# Substitutions in a minibinder against a TenpIN family toxin

The target is a bacterial TenpIN family toxin from a type III toxin-antitoxin system.

Target sequence: MAKIKLHQLTQDFYDEHSHLTEIADKNSNGNLEDKGRGYGVLMIQIKGYQFAIPLRSKMKHKENFPTKVYTQHNKQYRKGLDYTKAIIITDPRFVSHRSFKIPQDEFLKIVNSENRIIQSFEKYVNRYVQAYNTGDENILRRYQFSTLQNYHTELGCVSITNYSEQQTS

Starting minibinder sequence: DNEDEMVEVFRLLASSLSSPEEKELLIAVFADIWDEGKGEALAAEVREALAEASDANRREKMRRFARRLIEKYRRKRRRQ

Co-folded model of the target and the binder:
Amino acid sequence: MAKIKLHQLTQDFYDEHSHLTEIADKNSNGNLEDKGRGYGVLMIQIKGYQFAIPLRSKMKHKENFPTKVYTQHNKQYRKGLDYTKAIIITDPRFVSHRSFKIPQDEFLKIVNSENRIIQSFEKYVNRYVQAYNTGDENILRRYQFSTLQNYHTELGCVSITNYSEQQTS
Amino acid sequence: DNEDEMVEVFRLLASSLSSPEEKELLIAVFADIWDEGKGEALAAEVREALAEASDANRREKMRRFARRLIEKYRRKRRRQ
């Protein structure tokens, strides 16, 4: 049974989620646009939630699963599933019935690595939650551009720093 | 459709291999077969091999099948 399926998201998703920070496809005006991006939709839950991980190109960071590594203008880039831009799917109406197509060899890399992708993505999420709950500012700084910052309630984040601030008024 | 069957055939053959290197070669094999339009022929061969396999020897039969595909691909690449 497939554990990761490639789909576009629906217009309803884009219409209802413009409030999310760091999400892929915000334009220069801060509006969230449907550009037909493919997402790796996880068929299992992580921390009780279904995640979708966008396909992105020109990535230079390491928090991704690469389907291709390429060189352009003497710089190396990664193309694949970008863990830092993952979003939570709260309703099946946000996932399009249309599958999203990529080159067959890149798709088969995802197929071959589904368990590894899920495990590494879960570690990426757990590291953030642990850093937030312990106030580890060095690790939290590495997540400053991560969509996980939208999901403190869903992820059960309670930090010593937040607790202290709530008590000081 | 034919693409969904090709993915399931890939999963079956790849799961029979323990070597990451062989799995990467199998990806290249499948991409090549896909580009050549030979997916249905491959699916038929795998169905036939499965029909002949016992439960006890299914994994080994699929492993041998996958390795034959990889070797054929390597020979093809050497001639190019």

Every effect described here comes from a computer model of the interface, so structures and outcomes alike are predicted, not measured.

Trial 1. Phe30→Asp, in the binder's second helix, has a strongly negative predicted effect on the starting design. Phe30 rests against target Leu108, whereas the Asp variant cannot be placed reliably on the target. A short, charged side chain is a poor partner for leucine, and burying it probably costs favorable contact with water.

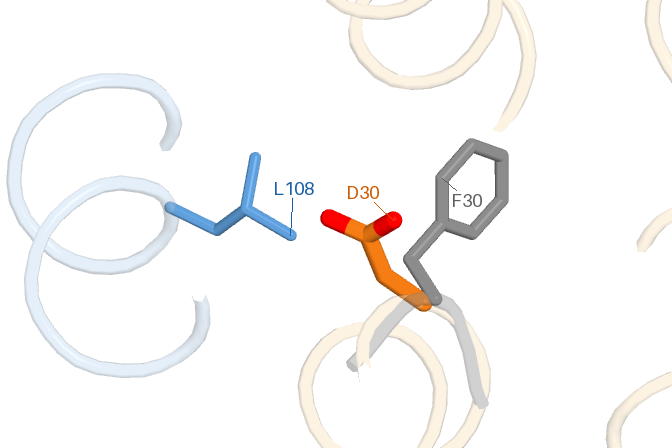
Phe30→Asp near target Leu108, with the variant overlaid on the earlier design's pose, the old side chain in gray, the new one in orange and target residues in blue. These views use one predicted model apiece and draw its polar contacts as dashes; the text goes by what most predictions agree on, which may be fewer bonds.

Trial 2. With Ile27→Leu, also in the second helix, the predicted effect is sharply negative. Ile27 lies against target Asp105, Leu108, Lys109 and Asn112, and with Leu the model finds no dependable binding arrangement. The two side chains match in size and are both hydrophobic but branch at different carbons, which suggests that shape matters here.

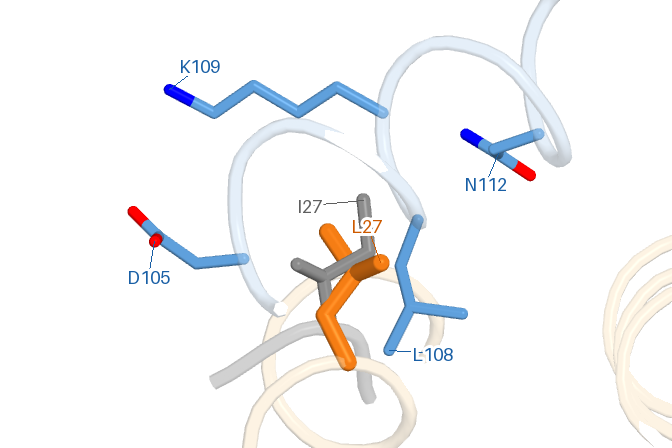
Ile27→Leu with target Asp105, Leu108, Lys109 and Asn112.

Trial 3. Val9→Ala, in the first helix, has a large positive predicted effect, and this variant becomes the current lead. Neither side chain makes lasting contact with the target, although binder Ala31 now reaches target Gln104 as well as Asp105. That small gain hardly explains the result. Alanine favors helices more than valine does, so it may steady the helix that carries the binder's interface residues Val7, Phe10 and Arg11.

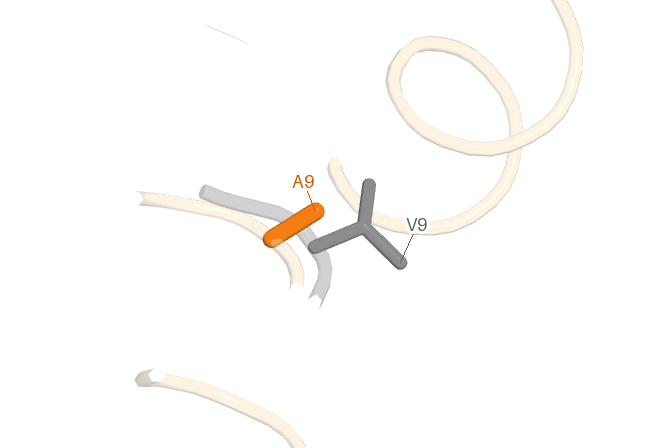
Val9→Ala, with no target residue near enough to be shown.

Trial 4. Ala31→Leu, in the second helix, gives a strongly negative prediction against the current lead. The alanine methyl sits against target Gln104 and Asp105, while the Leu variant has no well-defined position on the target. The likely reason is crowding, since a larger side chain at such a close approach would push the helices apart.

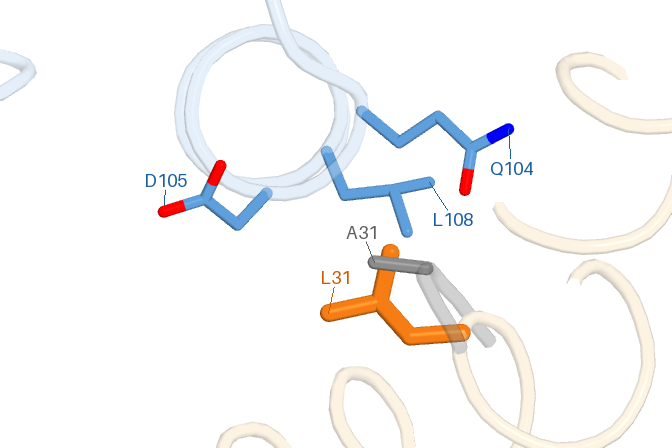
Ala31→Leu with target Gln104, Asp105 and Leu108.

Trial 5. Phe10→Leu, Ile27→Asp and Phe30→Ile are made together, and the predicted effect is heavily negative. In the current lead, all three original residues touch target Leu108, with Phe10 also covering Val111 and Asn112, and Ile27 meeting Asp105, Lys109 and Asn112. No reliable complex emerges for the variant. Losing aromatic surface and placing a carboxylate near target Asp105 could both hurt, but their shares cannot be separated.

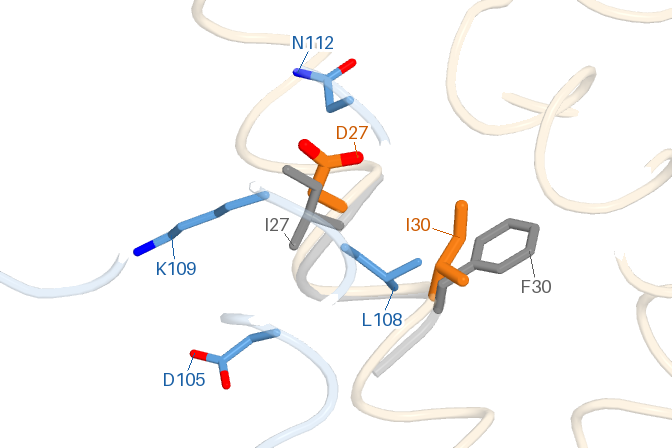
Ile27→Asp and Phe30→Ile, overlaid on the earlier design's pose, with target Asp105, Leu108, Lys109 and Asn112.

Trial 6. For Val7→Phe, in the first helix, the predicted effect is negative by a wide margin. Val7 fits against target Phe107 and Val111, but with Phe the binder's placement becomes uncertain. The ring suits this hydrophobic patch chemically, so it probably just exceeds the space that valine fills.

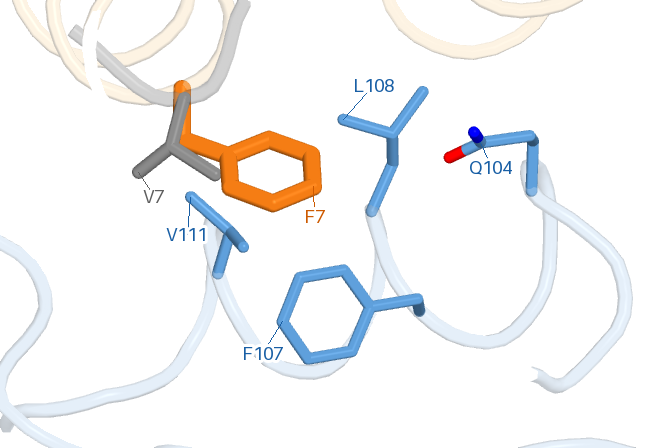
Val7→Phe with target Gln104, Phe107, Leu108 and Val111.

Trial 7. Phe10→Tyr has a large negative predicted effect. The original ring spans target Leu108, Val111 and Asn112, and adding only a hydroxyl leaves the model unable to settle on a complex. The site may lack room for that group, or a hydrogen-bond partner to make up for burying it.

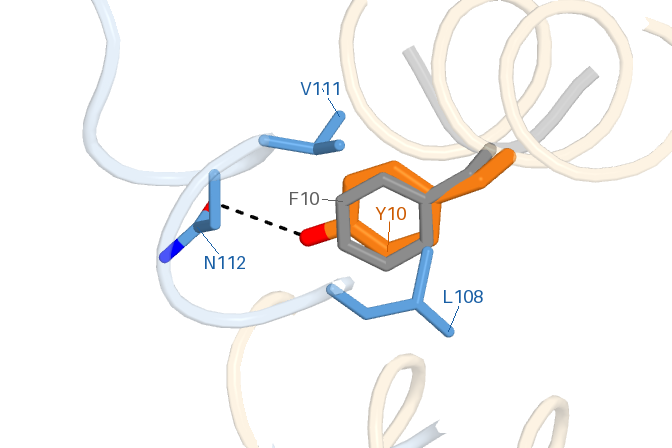
Phe10→Tyr with target Leu108, Val111 and Asn112.

Trial 8. Asp35→Tyr, in the second helix, is predicted to have a negative effect, though a more moderate one. Asp35 only grazes target Gln104, and Tyr finds no consistent partner. Binder Ala31 also loses Gln104, and binder Trp34 loses the contact it has with target Phe107 in the current lead. The bulky ring may shift this part of the helix without adding any packing of its own.

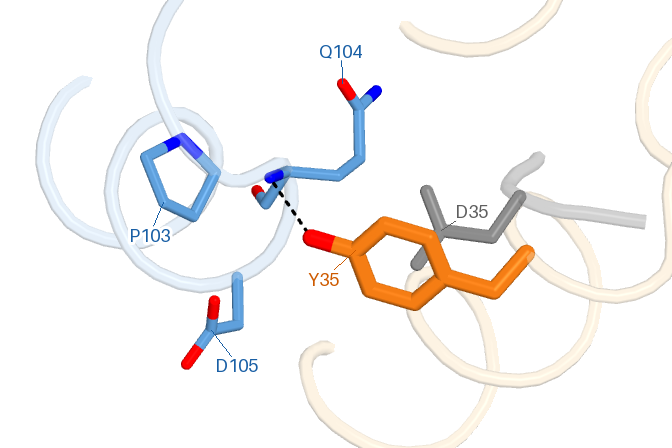
Asp35→Tyr with target Pro103, Gln104 and Asp105.

Trial 9. Combining Asp4→His, Val7→Asp and Arg11→Ser in the first helix produces a strongly negative predicted effect. In the current lead, Asp4 forms salt bridges with target Lys3 and Lys5, Val7 contacts Phe107 and Val111, and Arg11 pairs with Glu114. The variant lacks a trustworthy docked structure. It removes complementary charges and brings a charge to a hydrophobic patch, and any of these changes could be responsible.

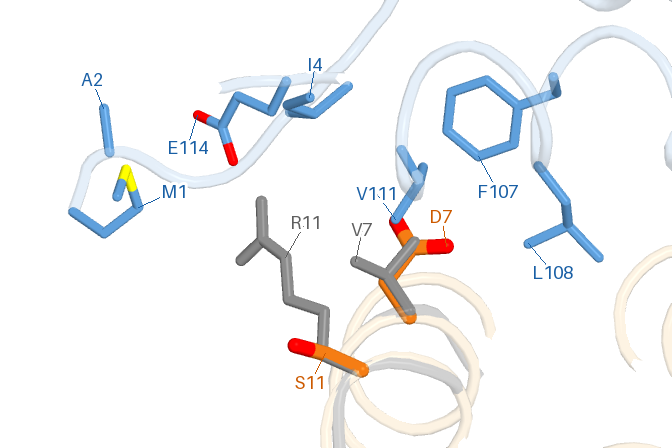
Val7→Asp and Arg11→Ser, overlaid on the earlier design's pose, with target residues including Phe107, Val111 and Glu114.

Trial 10. The predicted effect of Phe10→Trp is strongly negative. In place of Phe10's fit over target Leu108, Val111 and Asn112, the model offers no clear binding mode. Tyr and Trp both enlarge the side chain and add a polar group, so the site seems to call for an unadorned phenyl ring.

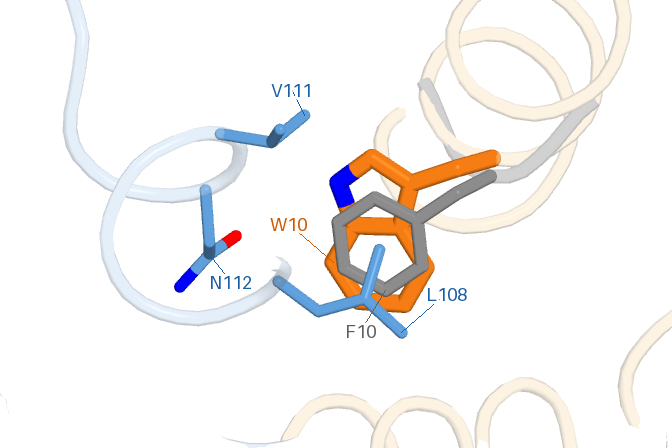
Phe10→Trp with target Leu108, Val111 and Asn112.

Trial 11. Val7→Lys brings a large negative predicted effect. Lys still lies against target Phe107 and Val111, as valine does, so the contacts alone do not explain the drop. A long, flexible, charged side chain probably touches the patch without filling it well. Taken with the Phe and Asp variants, this suggests that position 7 needs to be both compact and nonpolar.

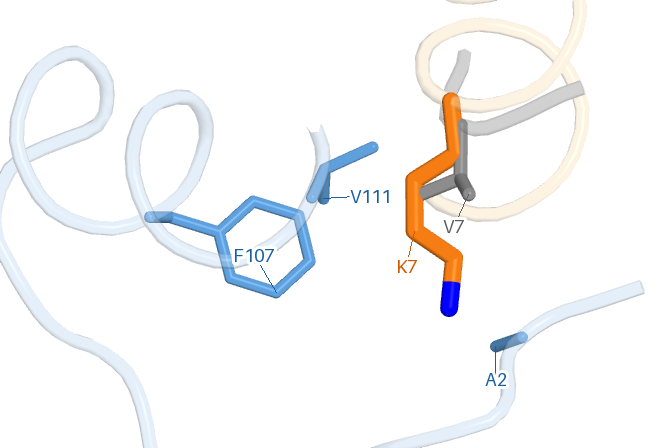
Val7→Lys with target Ala2, Phe107 and Val111.

Trial 12. Ala14→Ile, Pro20→Glu and Ala56→Glu together have a positive predicted effect, and all three are carried forward in the current lead. In the first helix, Ala14 only brushes target Asn112, whereas the longer Ile sits against it. Positions 20 and 56, in the second and fourth helices, have no persistent target contact before or after. Binder Arg11 gains a hydrogen bond to the backbone of target Met1, while binder Ile27 loses Leu108 and Asn112. Fuller packing by Ile14 is a plausible cause, but the glutamates may contribute, and no substitution is tested alone.

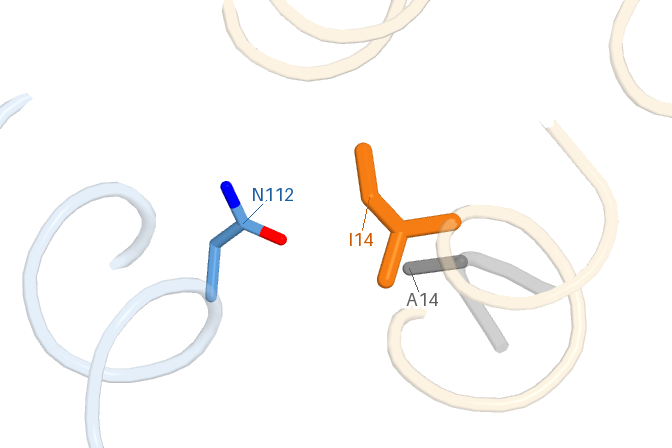
Ala14→Ile with target Asn112.

Trial 13. Lys72→Glu, in the fourth helix, has an essentially neutral predicted effect and is not kept. Neither residue engages the target, which is probably why even a charge reversal makes little difference.

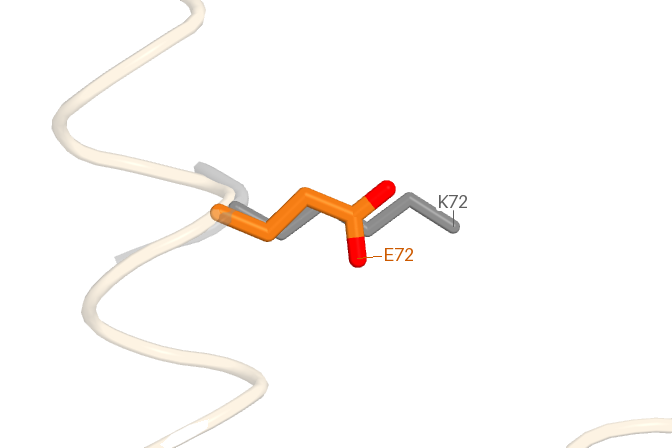
Lys72→Glu, with no target residue within drawing distance.

Trial 14. Lys38→Gly and Leu42→Phe in the third helix, with Met62→Asn in the fourth, give a strongly negative prediction. None of these positions holds a target contact in either design. Binder Ile27 regains target Leu108 and binder Glu3 loses its contact with Phe107, changes that seem too small to explain the result. The damage may lie in the binder's own fold, as glycine weakens helices and the other substitutions could disturb internal packing.

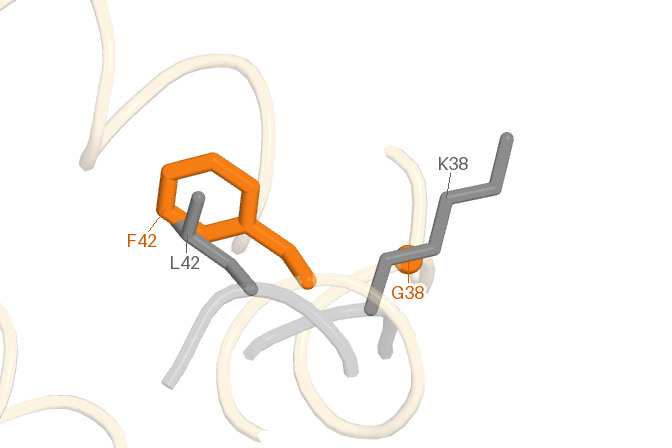
Lys38→Gly and Leu42→Phe, with no target residue close enough to appear.

Trial 15. With Glu8→Leu, in the first helix, the predicted effect is negligible, and the current lead stays. Glu8 makes only glancing contact with target Met1, and Leu keeps none. The position appears too peripheral for a hydrophobic side chain to add anything.

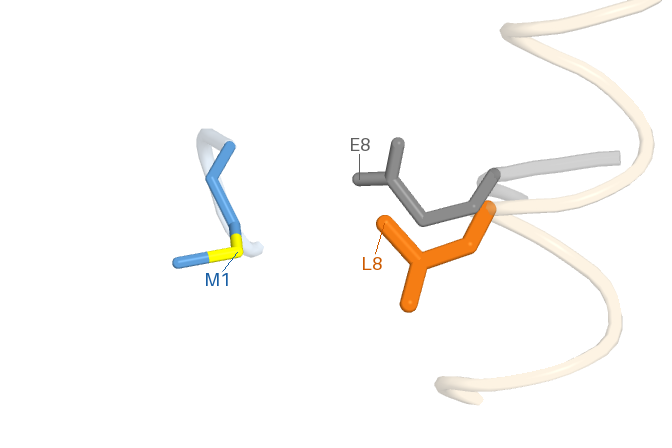
Glu8→Leu with target Met1.

Trial 16. Glu24→Asp and Trp34→Phe in the second helix, plus Ala49→Ile in the third, have a large negative predicted effect. Trp34 covers target Gln104, Phe107 and Leu108, while the smaller Phe misses Phe107. Positions 24 and 49 remain away from the target. Elsewhere, binder Glu3 loses target Phe107, Phe30 loses Leu108, and Arg11 loses its hydrogen bond to Met1. The smaller ring could loosen the whole interface, though the other substitutions may also act through the fold.

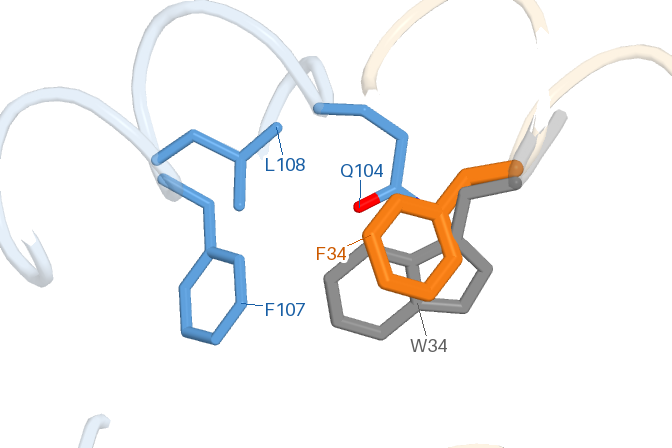
Trp34→Phe with target Gln104, Phe107 and Leu108.

Trial 17. For Asp1→Pro, Asp4→Thr and Asp35→Thr together, the predicted effect is strongly negative. Asp1, at the binder's N-terminus, skims target Lys101, and Asp4 now rests on target Met1; their replacements keep neither contact. Thr35 grazes target Gln104 just as Asp does, and binder Arg11 loses its bond to the Met1 backbone. Removing negative charge near the target's lysines may weaken attraction, but no single substitution can be blamed.

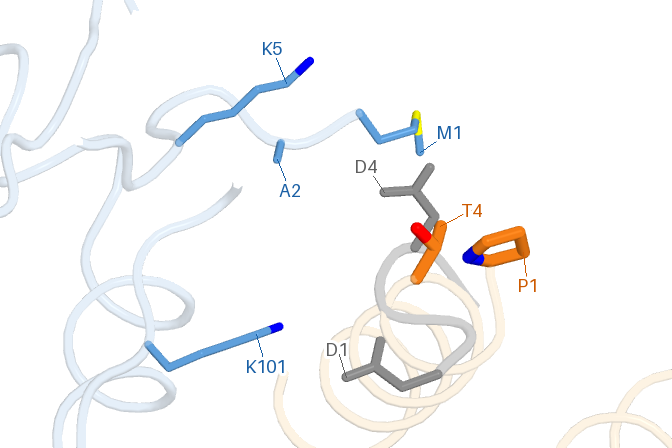
Asp4→Thr and Asp1→Pro with target Met1, Ala2, Lys5 and Lys101.

Trial 18. Arg77→Lys, in the fourth helix, leaves the prediction about unchanged and is not adopted. The substitution preserves the charge at a position with no regular target contact. Binder Ile27 touches target Leu108 again, with no evident benefit.

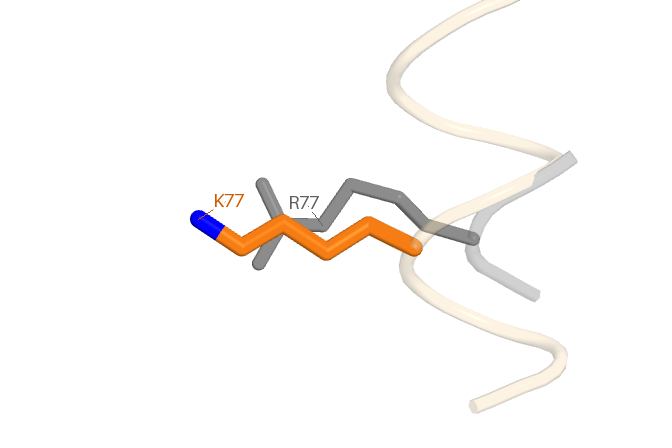
Arg77→Lys, with no target residue near enough to draw.

The best design overall comes from trial 12 and carries Val9→Ala, Ala14→Ile, Pro20→Glu and Ala56→Glu. It is predicted to be far better than the start, with a confidently modelled interface.

Final sequence: DNEDEMVEAFRLLISSLSSEEEKELLIAVFADIWDEGKGEALAAEVREALAEASDENRREKMRRFARRLIEKYRRKRRRQ

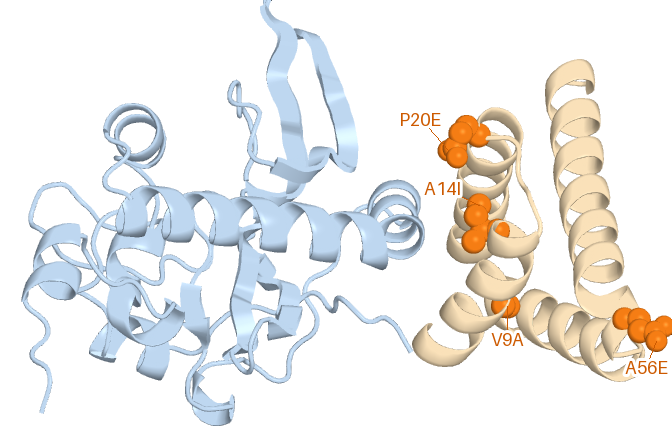
The whole final complex, with the target in pale blue, the binder in pale orange and the side chains that differ from the start as orange spheres.

The predictions favor a binder whose first two helices fit closely around the target's hydrophobic Phe107, Leu108 and Val111. On the binder, they favor compact, nonpolar Val7, Phe rather than Tyr or Trp at 10, Ile rather than Leu at 27, hydrophobic Phe30 and a small Ala31. The broad ring of Trp34 and the reach of Ile14 toward target Asn112 also look useful, though both are judged only in combined trials.

At the rim, the modelled interface pairs binder Glu3 with target Lys101, Asp4 with Met1, and Arg11 with Glu114 and the Met1 backbone, which suggests keeping those charges. Away from the interface, Ala at 9 is strongly favored over Val, while the substitutions tried at 8, 72 and 77 matter little. The predictions argue against charge at 7 or 30, extra bulk at 7, 10, 31 or 35, and, more tentatively, changes that could unsettle the supporting helices.